Edits to an antibody Fv modelled against gamma-glutamylcyclotransferase from Planctomycetota

Target sequence: MKPLLAVYGLLRRGERLSGILRESRLLETTTLPGFDLYDLGDYPAAVPGTGGITVEVYELPGDSLLALLDEAEGVHEVPPLYRRERVGEWHLYLYARPLVGSPRIPSGDWLA

Starting Fv, numbered sequentially along each chain: VH: EVQLVESGGGVVQPGRSLRLSCAASGFTISNPAIHWVRQAPGRGLEWVAVIERRRGEKHYVDSVKGRFTISRDNSKNTLYLQMNSLRAEDTAVYFCASEVVQDDNYLEYWGQGTLVTVSS VL: DIQMTQSPSSLSASVGDRVTITCRASQSFYRVVNWYQQKPGKAPNLLIFANSLLESGVPSRFSGSGSGTEFTLTISSLQPEDFAAYYCLQNYGDVATFGQGTRLEIK

Backbone model:
Amino acid sequence: MKPLLAVYGLLRRGERLSGILRESRLLETTTLPGFDLYDLGDYPAAVPGTGGITVEVYELPGDSLLALLDEAEGVHEVPPLYRRERVGEWHLYLYARPLVGSPRIPSGDWLA
Amino acid sequence: EVQLVESGGGVVQPGRSLRLSCAASGFTISNPAIHWVRQAPGRGLEWVAVIERRRGEKHYVDSVKGRFTISRDNSKNTLYLQMNSLRAEDTAVYFCASEVVQDDNYLEYWGQGTLVTVSS
Amino acid sequence: DIQMTQSPSSLSASVGDRVTITCRASQSFYRVVNWYQQKPGKAPNLLIFANSLLESGVPSRFSGSGSGTEFTLTISSLQPEDFAAYYCLQNYGDVATFGQGTRLEIK
């Protein structure tokens, strides 16, 4: 089974990291409930919450791309910048550091 | 075909102003982030500024903050770099560059560059 | 901001040689860099996106890797057309930063 990834920030179409997904297939754009989105300036932070976030869901060509994505998302930093979690069938990168005074994005949409 | 074409370079005295243009064709200039990159003669590449897709946010290298302003005019499909209070160290070829998504292909495009010479 | 330091700053090599160029970040960041080739009088060409993804049309003798703060570009067997300047770029924070460049010369 090819991995599925939900993205909400710099990996979204037209954003700076979107080229990592150039061989991946965009399946849908939708709202993922249960998360709040925060504006860190350079990039957003999704954390568990009561809101919804706008995601683009991609089918990746294979598991090897997840290793590059983990590097791009700072998963191996100490402490991690993001951690990769499963939400249903989808991989999702959740922000793993404290939210220090960052404003919430009420729409849940980084591009809105 | 995607093209980026810079213009507006020339010879100016220190303290004066110039505005560079980067005319885009084959894509809508408001869709991607677009960058200015410069290269002084015989020197390496230096990133200068970006205007982001998201809310048109603008970022600058420290050496040009307060003097340079990046902007775009969507009606003319053109990116600008307003350069005020020019200094000799601003002498460079200035490129615009962007990653453009076309038919789900991600390609990076650069203009040919325009030369700015700041000298007495 | 993040500084990107390339080494070596210049390198002489022969056709057929294996060459490695290193780019080091001054602090941790989003752990991906792009690599560019630039020939005299021309705009840069993107070779490698996000550490290891080859751009379309780039020969397989080019490869990239890296993690943490250290990133490498490798040319496994130099060809005459590979003598050029090479730059790394980080472009995933507020500001982007090029390394100072590596000039790769024949002999």
């Amino acid at each position: 089974m090819k991995p599925l990834l939900a993205v909400y920030g710099l990996l979204r179409r037209g954003e700076r990291l979107s080229g990592i997904l150039r061989e991946s297939r965009l399946l849908e754009t939708t709202t993922l409930p249960g998360f709040d989105l925060y504006d860190l300036g350079d990039y957003p932070a999704a954390v568990p919450g009561t809101g919804g976030i706008t995601v683009e869901v991609y089918e990746l060509p294979g598991d090897s791309l997840l290793a590059l994505l983990d590097e791009a998302e700072g998963v191996h930093e100490v402490p991690p910048l993001y951690r990769r979690e499963r939400v249903g069938e989808w991989h999702l990168y959740l922000y793993a550091r404290p939210l220090v005074g960052s404003p919430r994005i009420p729409s849940g949409d980084w591009l809105a | 075909e995607v093209q980026l074409v810079e213009s507006g370079g020339g010879v100016v005295q220190p303290g004066r102003s110039l505005r560079l243009s980067c005319a885009a064709s084959g894509f809508t200039i408001s869709n991607p982030a677009i960058h200015w990159v410069r290269q002084a003669p015989g020197r390496g590449l230096e990133w200068v500024a970006v205007i982001e897709r998201r809310r048109g946010e603008k970022h600058y290298v420290d050496s040009v903050k307060g003097r340079f302003t990046i902007s775009r005019d969507n009606s003319k499909n053109t990116l600008y770099l307003q350069m005020n209070s020019l200094r000799a160290e601003d002498t460079a070829v200035y490129f615009c560059a962007s990653e453009v998504v076309q038919d789900d292909n991600y390609l990076e495009y650069w203009g040919q560059g325009t030369l700015v010479t700041v000298s007495s | 901001d993040i500084q990107m330091t390339q080494s070596p700053s210049s390198l002489s090599a022969s056709v057929g040689d294996r060459v490695t160029i290193t780019c080091r970040a001054s602090q941790s960041f989003y752990r991906v860099v792009n690599w560019y080739q630039q020939k005299p009088g021309k705009a840069p060409n993107l070779l490698i996106f996000a550490n290891s993804l080859l751009e379309s049309g780039v020969p397989s003798r080019f490869s990239g890797s890296g993690s943490g703060t250290e990133f490498t570009l490798t040319i496994s067997s130099l060809q005459p057309e590979d003598f050029a300047a090479y730059y790394c770029l980080q472009n995933y924070g507020d500001v982007a930063t090029f390394g100072q460049g590596t000039r790769l010369e024949i002999k």

All structures and outcomes below are model predictions, not experimental results.

1. Heavy-chain Arg53→Asp/light-chain Phe49→Gln lowered predicted affinity relative to the starting design, the initial baseline. In CDR-H2, Asp53 gave up a hydrogen bond to the target Arg13 backbone and sat near the like-charged target Glu15, while neighbouring Arg54 lost its salt bridge to target Asp39. Framework Gln49 hydrogen-bonded to target Arg22 but lost the packing on Ile20. The two effects could not be separated.

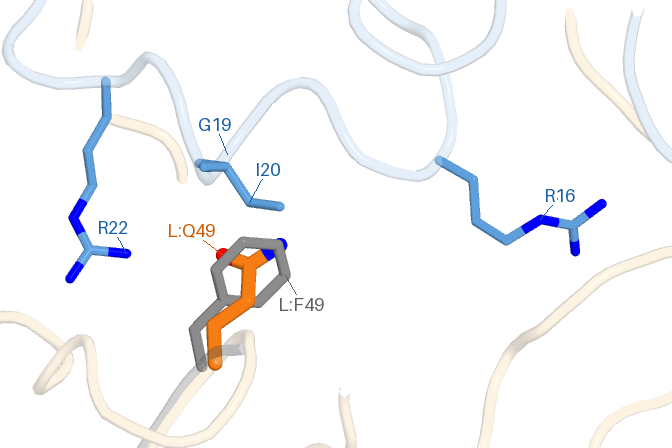
Light-chain Phe49→Gln with target Arg16, Gly19, Ile20 and Arg22, showing the old side chain in gray, the new in orange and the target in blue. Only one of the repeated predictions is pictured each time, with dashes for its possible hydrogen bonds; the description keeps to bonds found in a majority of the models.

2. Light-chain Tyr92→Ala was a loss for predicted binding. The CDR-L3 tyrosine had rested on target Leu17, whereas alanine only grazed target Leu10 and Arg16, probably leaving a hydrophobic surface uncovered.

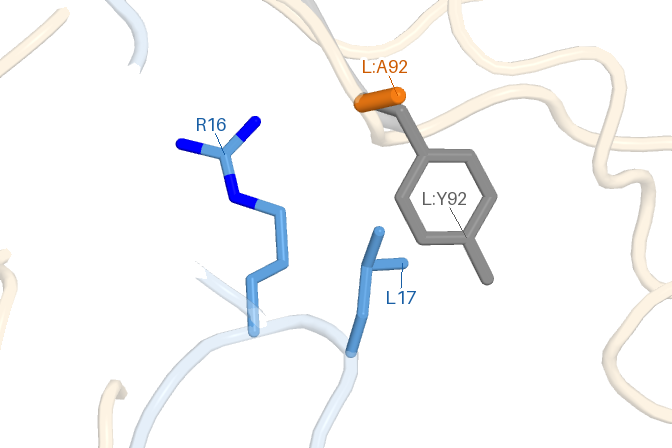
Light-chain Tyr92→Ala with target Arg16 and Leu17.

3. Heavy-chain Arg54→Met had an unfavorable modelled effect on complex formation. Arginine had formed a salt bridge with target Asp39, packed against Trp110 and hydrogen-bonded to its backbone. Methionine, long but uncharged, kept none of this and only brushed target Leu111.

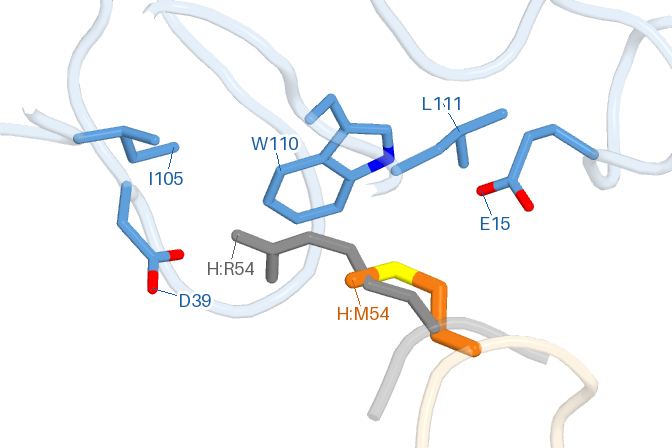
Heavy-chain Arg54→Met with target Asp39, Trp110 and Leu111.

4. Light-chain Tyr30→Ile improved predicted affinity and became the baseline. The CDR-L1 tyrosine had made only marginal contact with target Glu71, and isoleucine made no persistent contact. The benefit may have been indirect: light-chain Arg31 gained packing on target Ala72 and Gly74, and light-chain Leu53 on target Leu65.

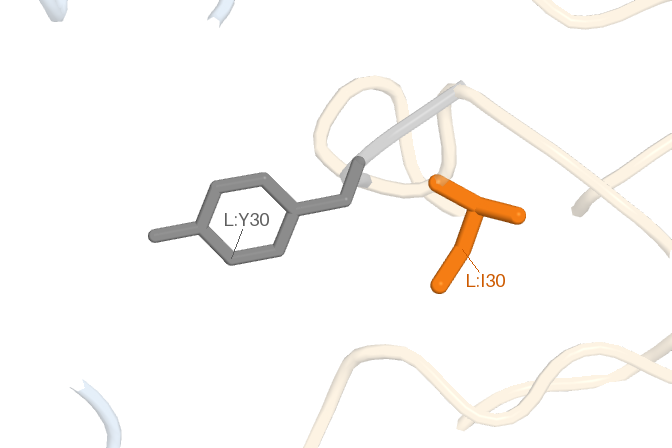
Light-chain Tyr30→Ile, with the old binder overlaid on the new pose and no target residue close enough to draw.

5. Heavy-chain Asp103→Ser was a large loss for predicted binding. The CDR-H3 aspartate had no stable target contact, and the serine backbone gained a hydrogen bond to target Ser18. However, heavy-chain Arg54 lost its bridge to target Asp39, and heavy-chain Tyr106 traded packing on target Ser18 and Arg22 for a hydrogen bond to Arg22, suggesting a costly rearrangement.

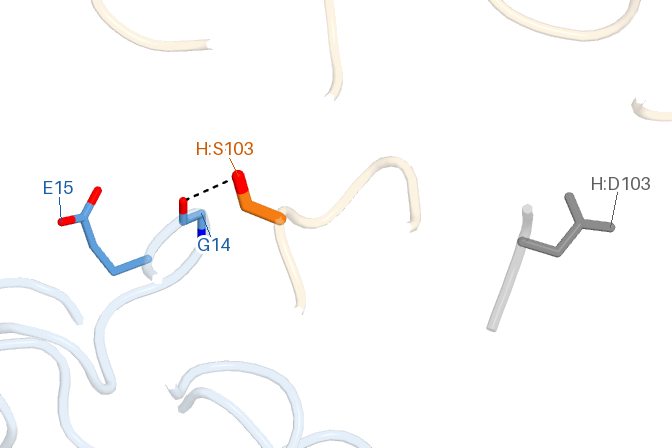
Heavy-chain Asp103→Ser with target Gly14 and Glu15, the old binder overlaid on the new pose.

6. Heavy-chain Arg54→Lys/light-chain Gly93→Ser made essentially no difference to modelled complex formation, and the baseline was kept. Lysine still packed on target Trp110 but lost the hydrogen bond to it and the Asp39 salt bridge. Ser93 in CDR-L3 lost glycine's backbone hydrogen bond to target Arg16. The contacts did not explain why these losses were tolerated.

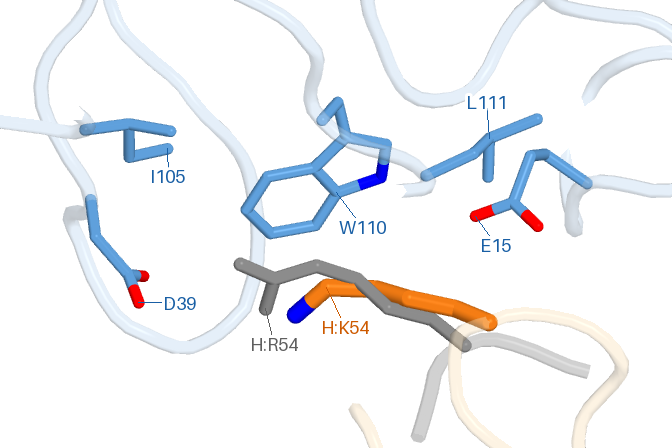
Heavy-chain Arg54→Lys with target Asp39, Trp110 and Leu111.

7. Heavy-chain Tyr106→Thr left predicted affinity near the baseline and was not retained. The CDR-H3 ring had lain on target Ser18, Gly19 and Arg22, and threonine made no lasting contact. Adjacent heavy-chain Leu107 moved onto target Arg22, which may have compensated.

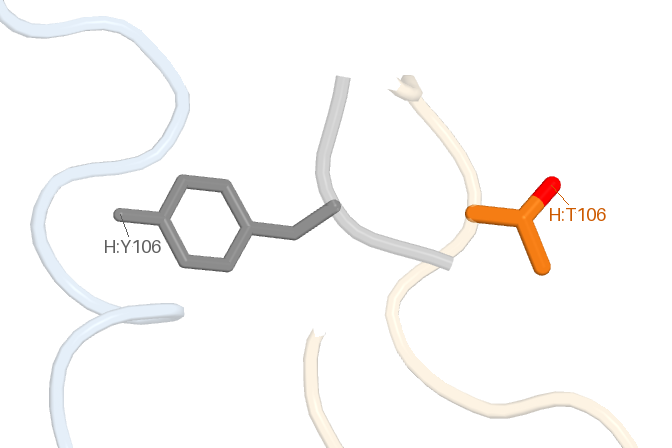
Heavy-chain Tyr106→Thr, with the old binder overlaid on the new pose and no target residue within drawing range.

8. Heavy-chain Arg54→Asn counted as a loss for predicted binding. Asparagine hydrogen-bonded to target Glu15 but abandoned Asp39, Trp110 and Leu111, presumably for lack of reach and charge. The hydrogen bond from heavy-chain Arg53 also shifted from the target Arg13 backbone to that of Gly14.

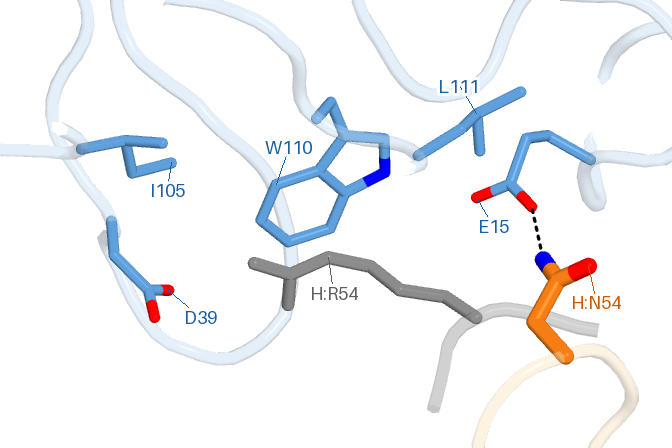
Heavy-chain Arg54→Asn with target Glu15, Asp39, Trp110 and Leu111.

9. Light-chain Leu53→Ile weakened the modelled complex. This CDR-L2 position still packed on target Ile20, Arg22 and Leu68, but lost Leu65 and a backbone hydrogen bond to Arg22. Branching closer to the backbone probably suited this largely hydrophobic patch less well.

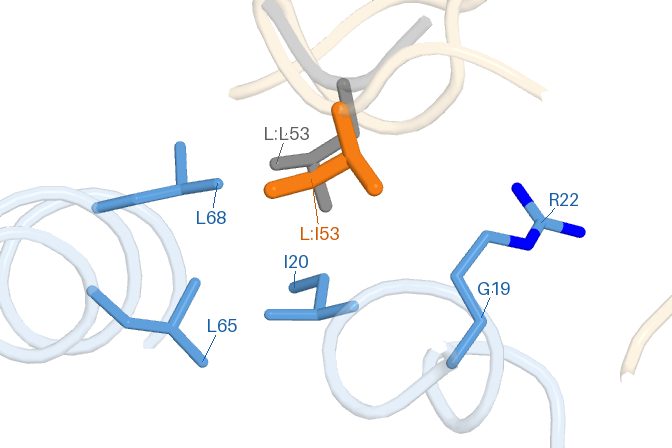
Light-chain Leu53→Ile with target Ile20, Arg22, Leu65 and Leu68.

10. Light-chain Asn91→Gln reduced predicted affinity. The longer CDR-L3 side chain packed on target Arg16, which asparagine had only skimmed. Light-chain Arg31 and Leu53 lost their contacts with target Gly74 and Leu65, respectively, so the added length may have disturbed the fit elsewhere.

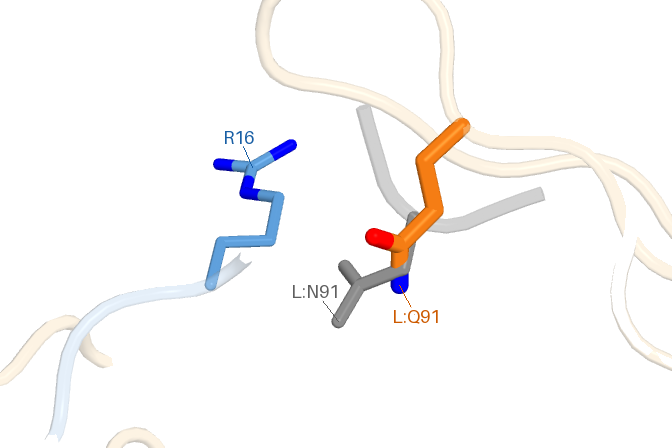
Light-chain Asn91→Gln with target Arg16.

11. Light-chain Asp94→Glu was neutral for predicted binding and was not carried forward. Either acid at this CDR-L3 position lay near target Asp42, so the like-charge pairing remained.

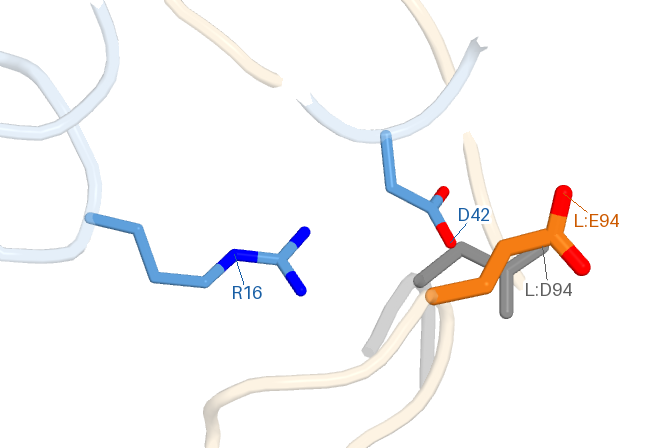
Light-chain Asp94→Glu with target Arg16 and Asp42.

12. Heavy-chain Glu52→Arg favored modelled complex formation and became the baseline. The CDR-H2 glutamate had scarcely touched target Arg16 in the preceding model, and arginine placed a like charge beside it, which did not explain the gain. CDR-H3 contacts also changed: heavy-chain Gln102 packed on target Arg13 and heavy-chain Leu107 on target Arg22, while Tyr106 lost its packing.

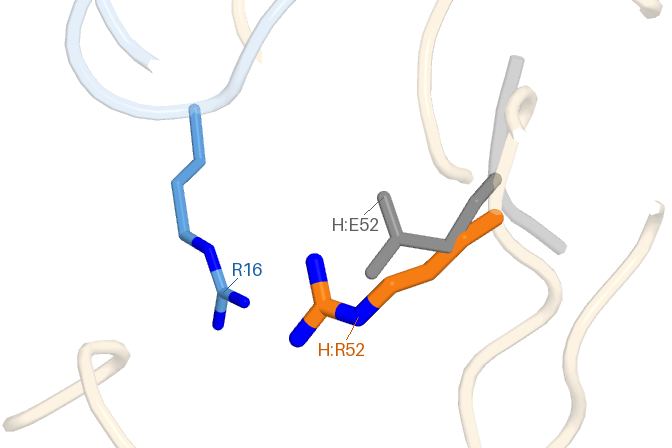
Heavy-chain Glu52→Arg with target Arg16.

13. Heavy-chain Arg54→Asn, on this new baseline, caused a large decline in predicted affinity. Asparagine again bonded to target Glu15, and packed on it and Leu111, in place of Asp39 and Trp110. Heavy-chain Leu107 and light-chain Ser56 also lost contact with target Arg22.

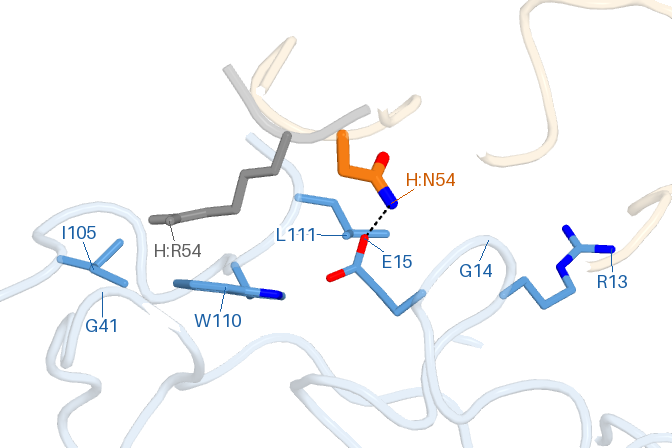
Heavy-chain Arg54→Asn with target Glu15, Trp110 and Leu111.

14. Heavy-chain Asp103→Ser/light-chain Ile30→Arg was a gain for predicted binding, and both edits entered the baseline. Serine gave up a salt bridge that Asp103 had by then formed with target Arg13. Unlike isoleucine, Arg30 reached the target, forming a salt bridge with Glu73, hydrogen-bonding to the Ala72 backbone and packing on Ala72 and Leu81. Nearby, light-chain Ser28 bonded to target Glu77 and light-chain Phe29 packed on target Tyr43 and Leu81. A long cation plausibly suited this acidic region, but Arg30 was not tested alone, and Ser103 had been tested alone only on an earlier baseline.

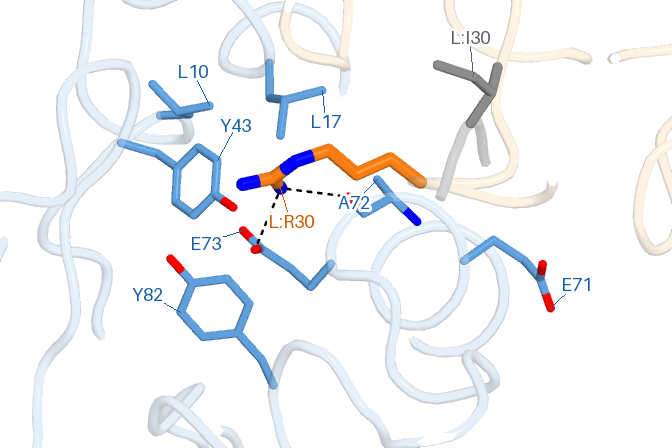
Light-chain Ile30→Arg with target Tyr43, Glu71, Ala72 and Glu73, the old binder overlaid on the new pose.

15. Light-chain Asn91→Met was detrimental to modelled complex formation. The backbone hydrogen bond to target Arg16 persisted, but heavy-chain Arg52 no longer packed on that residue, and light-chain Ser28 and Phe29 lost target Glu77 and Tyr43, respectively. As with glutamine, a longer side chain seemed to unsettle other contacts.

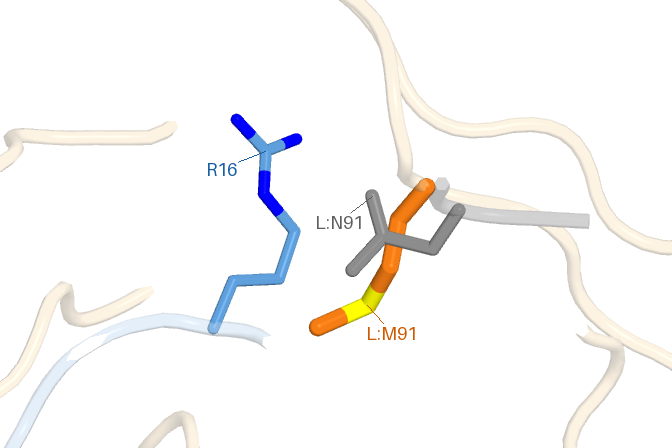
Light-chain Asn91→Met with target Arg16.

16. Heavy-chain Arg54→Lys, as a single edit, lowered predicted affinity. Lysine lost target Asp39 and Trp110 and only grazed Leu111 and Ala112, despite new salt bridges from heavy-chain Arg52 and Arg53 to target Asp42 and Glu15, respectively. In mutant 6, lysine had stayed on Trp110, so that packing may matter alongside charge.

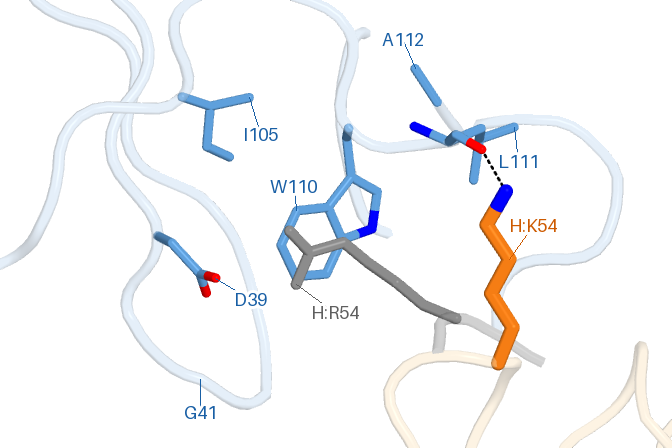
Heavy-chain Arg54→Lys with target Asp39, Trp110, Leu111 and Ala112.

17. Heavy-chain Arg52→Glu, a reversion, was a large loss for predicted binding. Glutamate formed a salt bridge with target Arg16 in place of arginine's packing, and light-chain Arg30 lost its packing on target Ala72. Arginine side chains can stack despite their like charges, but the contacts did not account for the size of the effect.

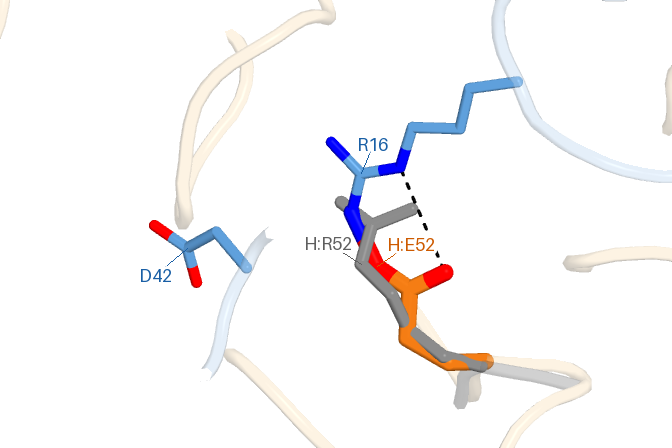
Heavy-chain Arg52→Glu with target Arg16 and Asp42.

18. Heavy-chain Arg53→Glu greatly weakened the modelled complex. The hydrogen bond to the target Arg13 backbone disappeared, and glutamate found no stable partner. As in mutant 1, heavy-chain Arg54 lost its bridge to target Asp39, suggesting that an acid here also disrupted its neighbour.

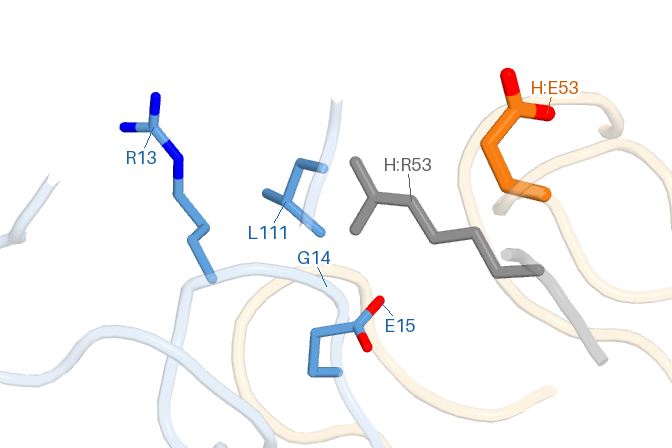
Heavy-chain Arg53→Glu with target Arg13, Gly14 and Glu15.

Mutant 14 was the best design overall, differing from the start by heavy-chain Glu52→Arg/heavy-chain Asp103→Ser/light-chain Tyr30→Arg. Its predicted binding was far better than that of the starting Fv, and its interface was modelled with confidence.

Final sequence: VH: EVQLVESGGGVVQPGRSLRLSCAASGFTISNPAIHWVRQAPGRGLEWVAVIRRRRGEKHYVDSVKGRFTISRDNSKNTLYLQMNSLRAEDTAVYFCASEVVQSDNYLEYWGQGTLVTVSS VL: DIQMTQSPSSLSASVGDRVTITCRASQSFRRVVNWYQQKPGKAPNLLIFANSLLESGVPSRFSGSGSGTEFTLTISSLQPEDFAAYYCLQNYGDVATFGQGTRLEIK

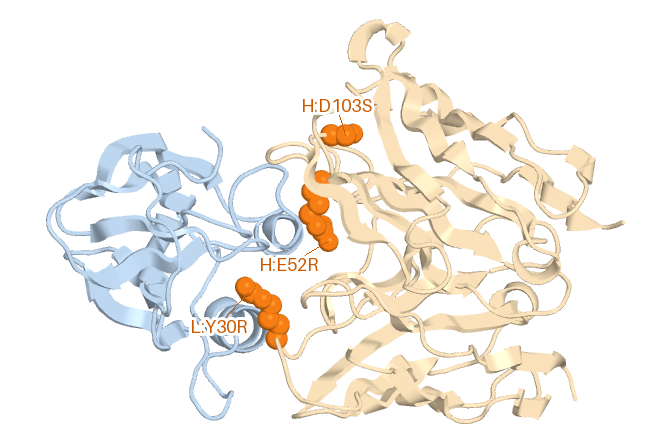
The final complex, with the target in pale blue, the binder in pale orange and side chains that differ from the start as orange spheres.

The predictions favored an arginine-rich CDR-H2. Heavy-chain Arg54 engaged target Asp39 and Trp110, with Arg55 also bridging to Asp39, while heavy-chain Arg53 bonded to the target Arg13 backbone and Arg52 packed on target Arg16. They also favored a basic CDR-L1, with light-chain Arg30 and Arg31 facing target Glu73 and Glu77, although Arg30 arrived in a paired edit. Hydrophobic cover came from light-chain Tyr92 on target Leu17, light-chain Leu53 on target Ile20 and Leu68, and light-chain Phe49 on target Leu17, Gly19 and Ile20.

The models disfavored acids at heavy-chain 52 and 53, and Met, Asn or Lys alone at heavy-chain 54. In the light chain, they disfavored Ala at 92, Ile at 53 and the longer Gln or Met at 91. Heavy-chain 106 tolerated Thr and light-chain 94 tolerated Glu, whereas heavy-chain Ser103 was part of a predicted gain only alongside light-chain Arg30 on a baseline carrying heavy-chain Arg52.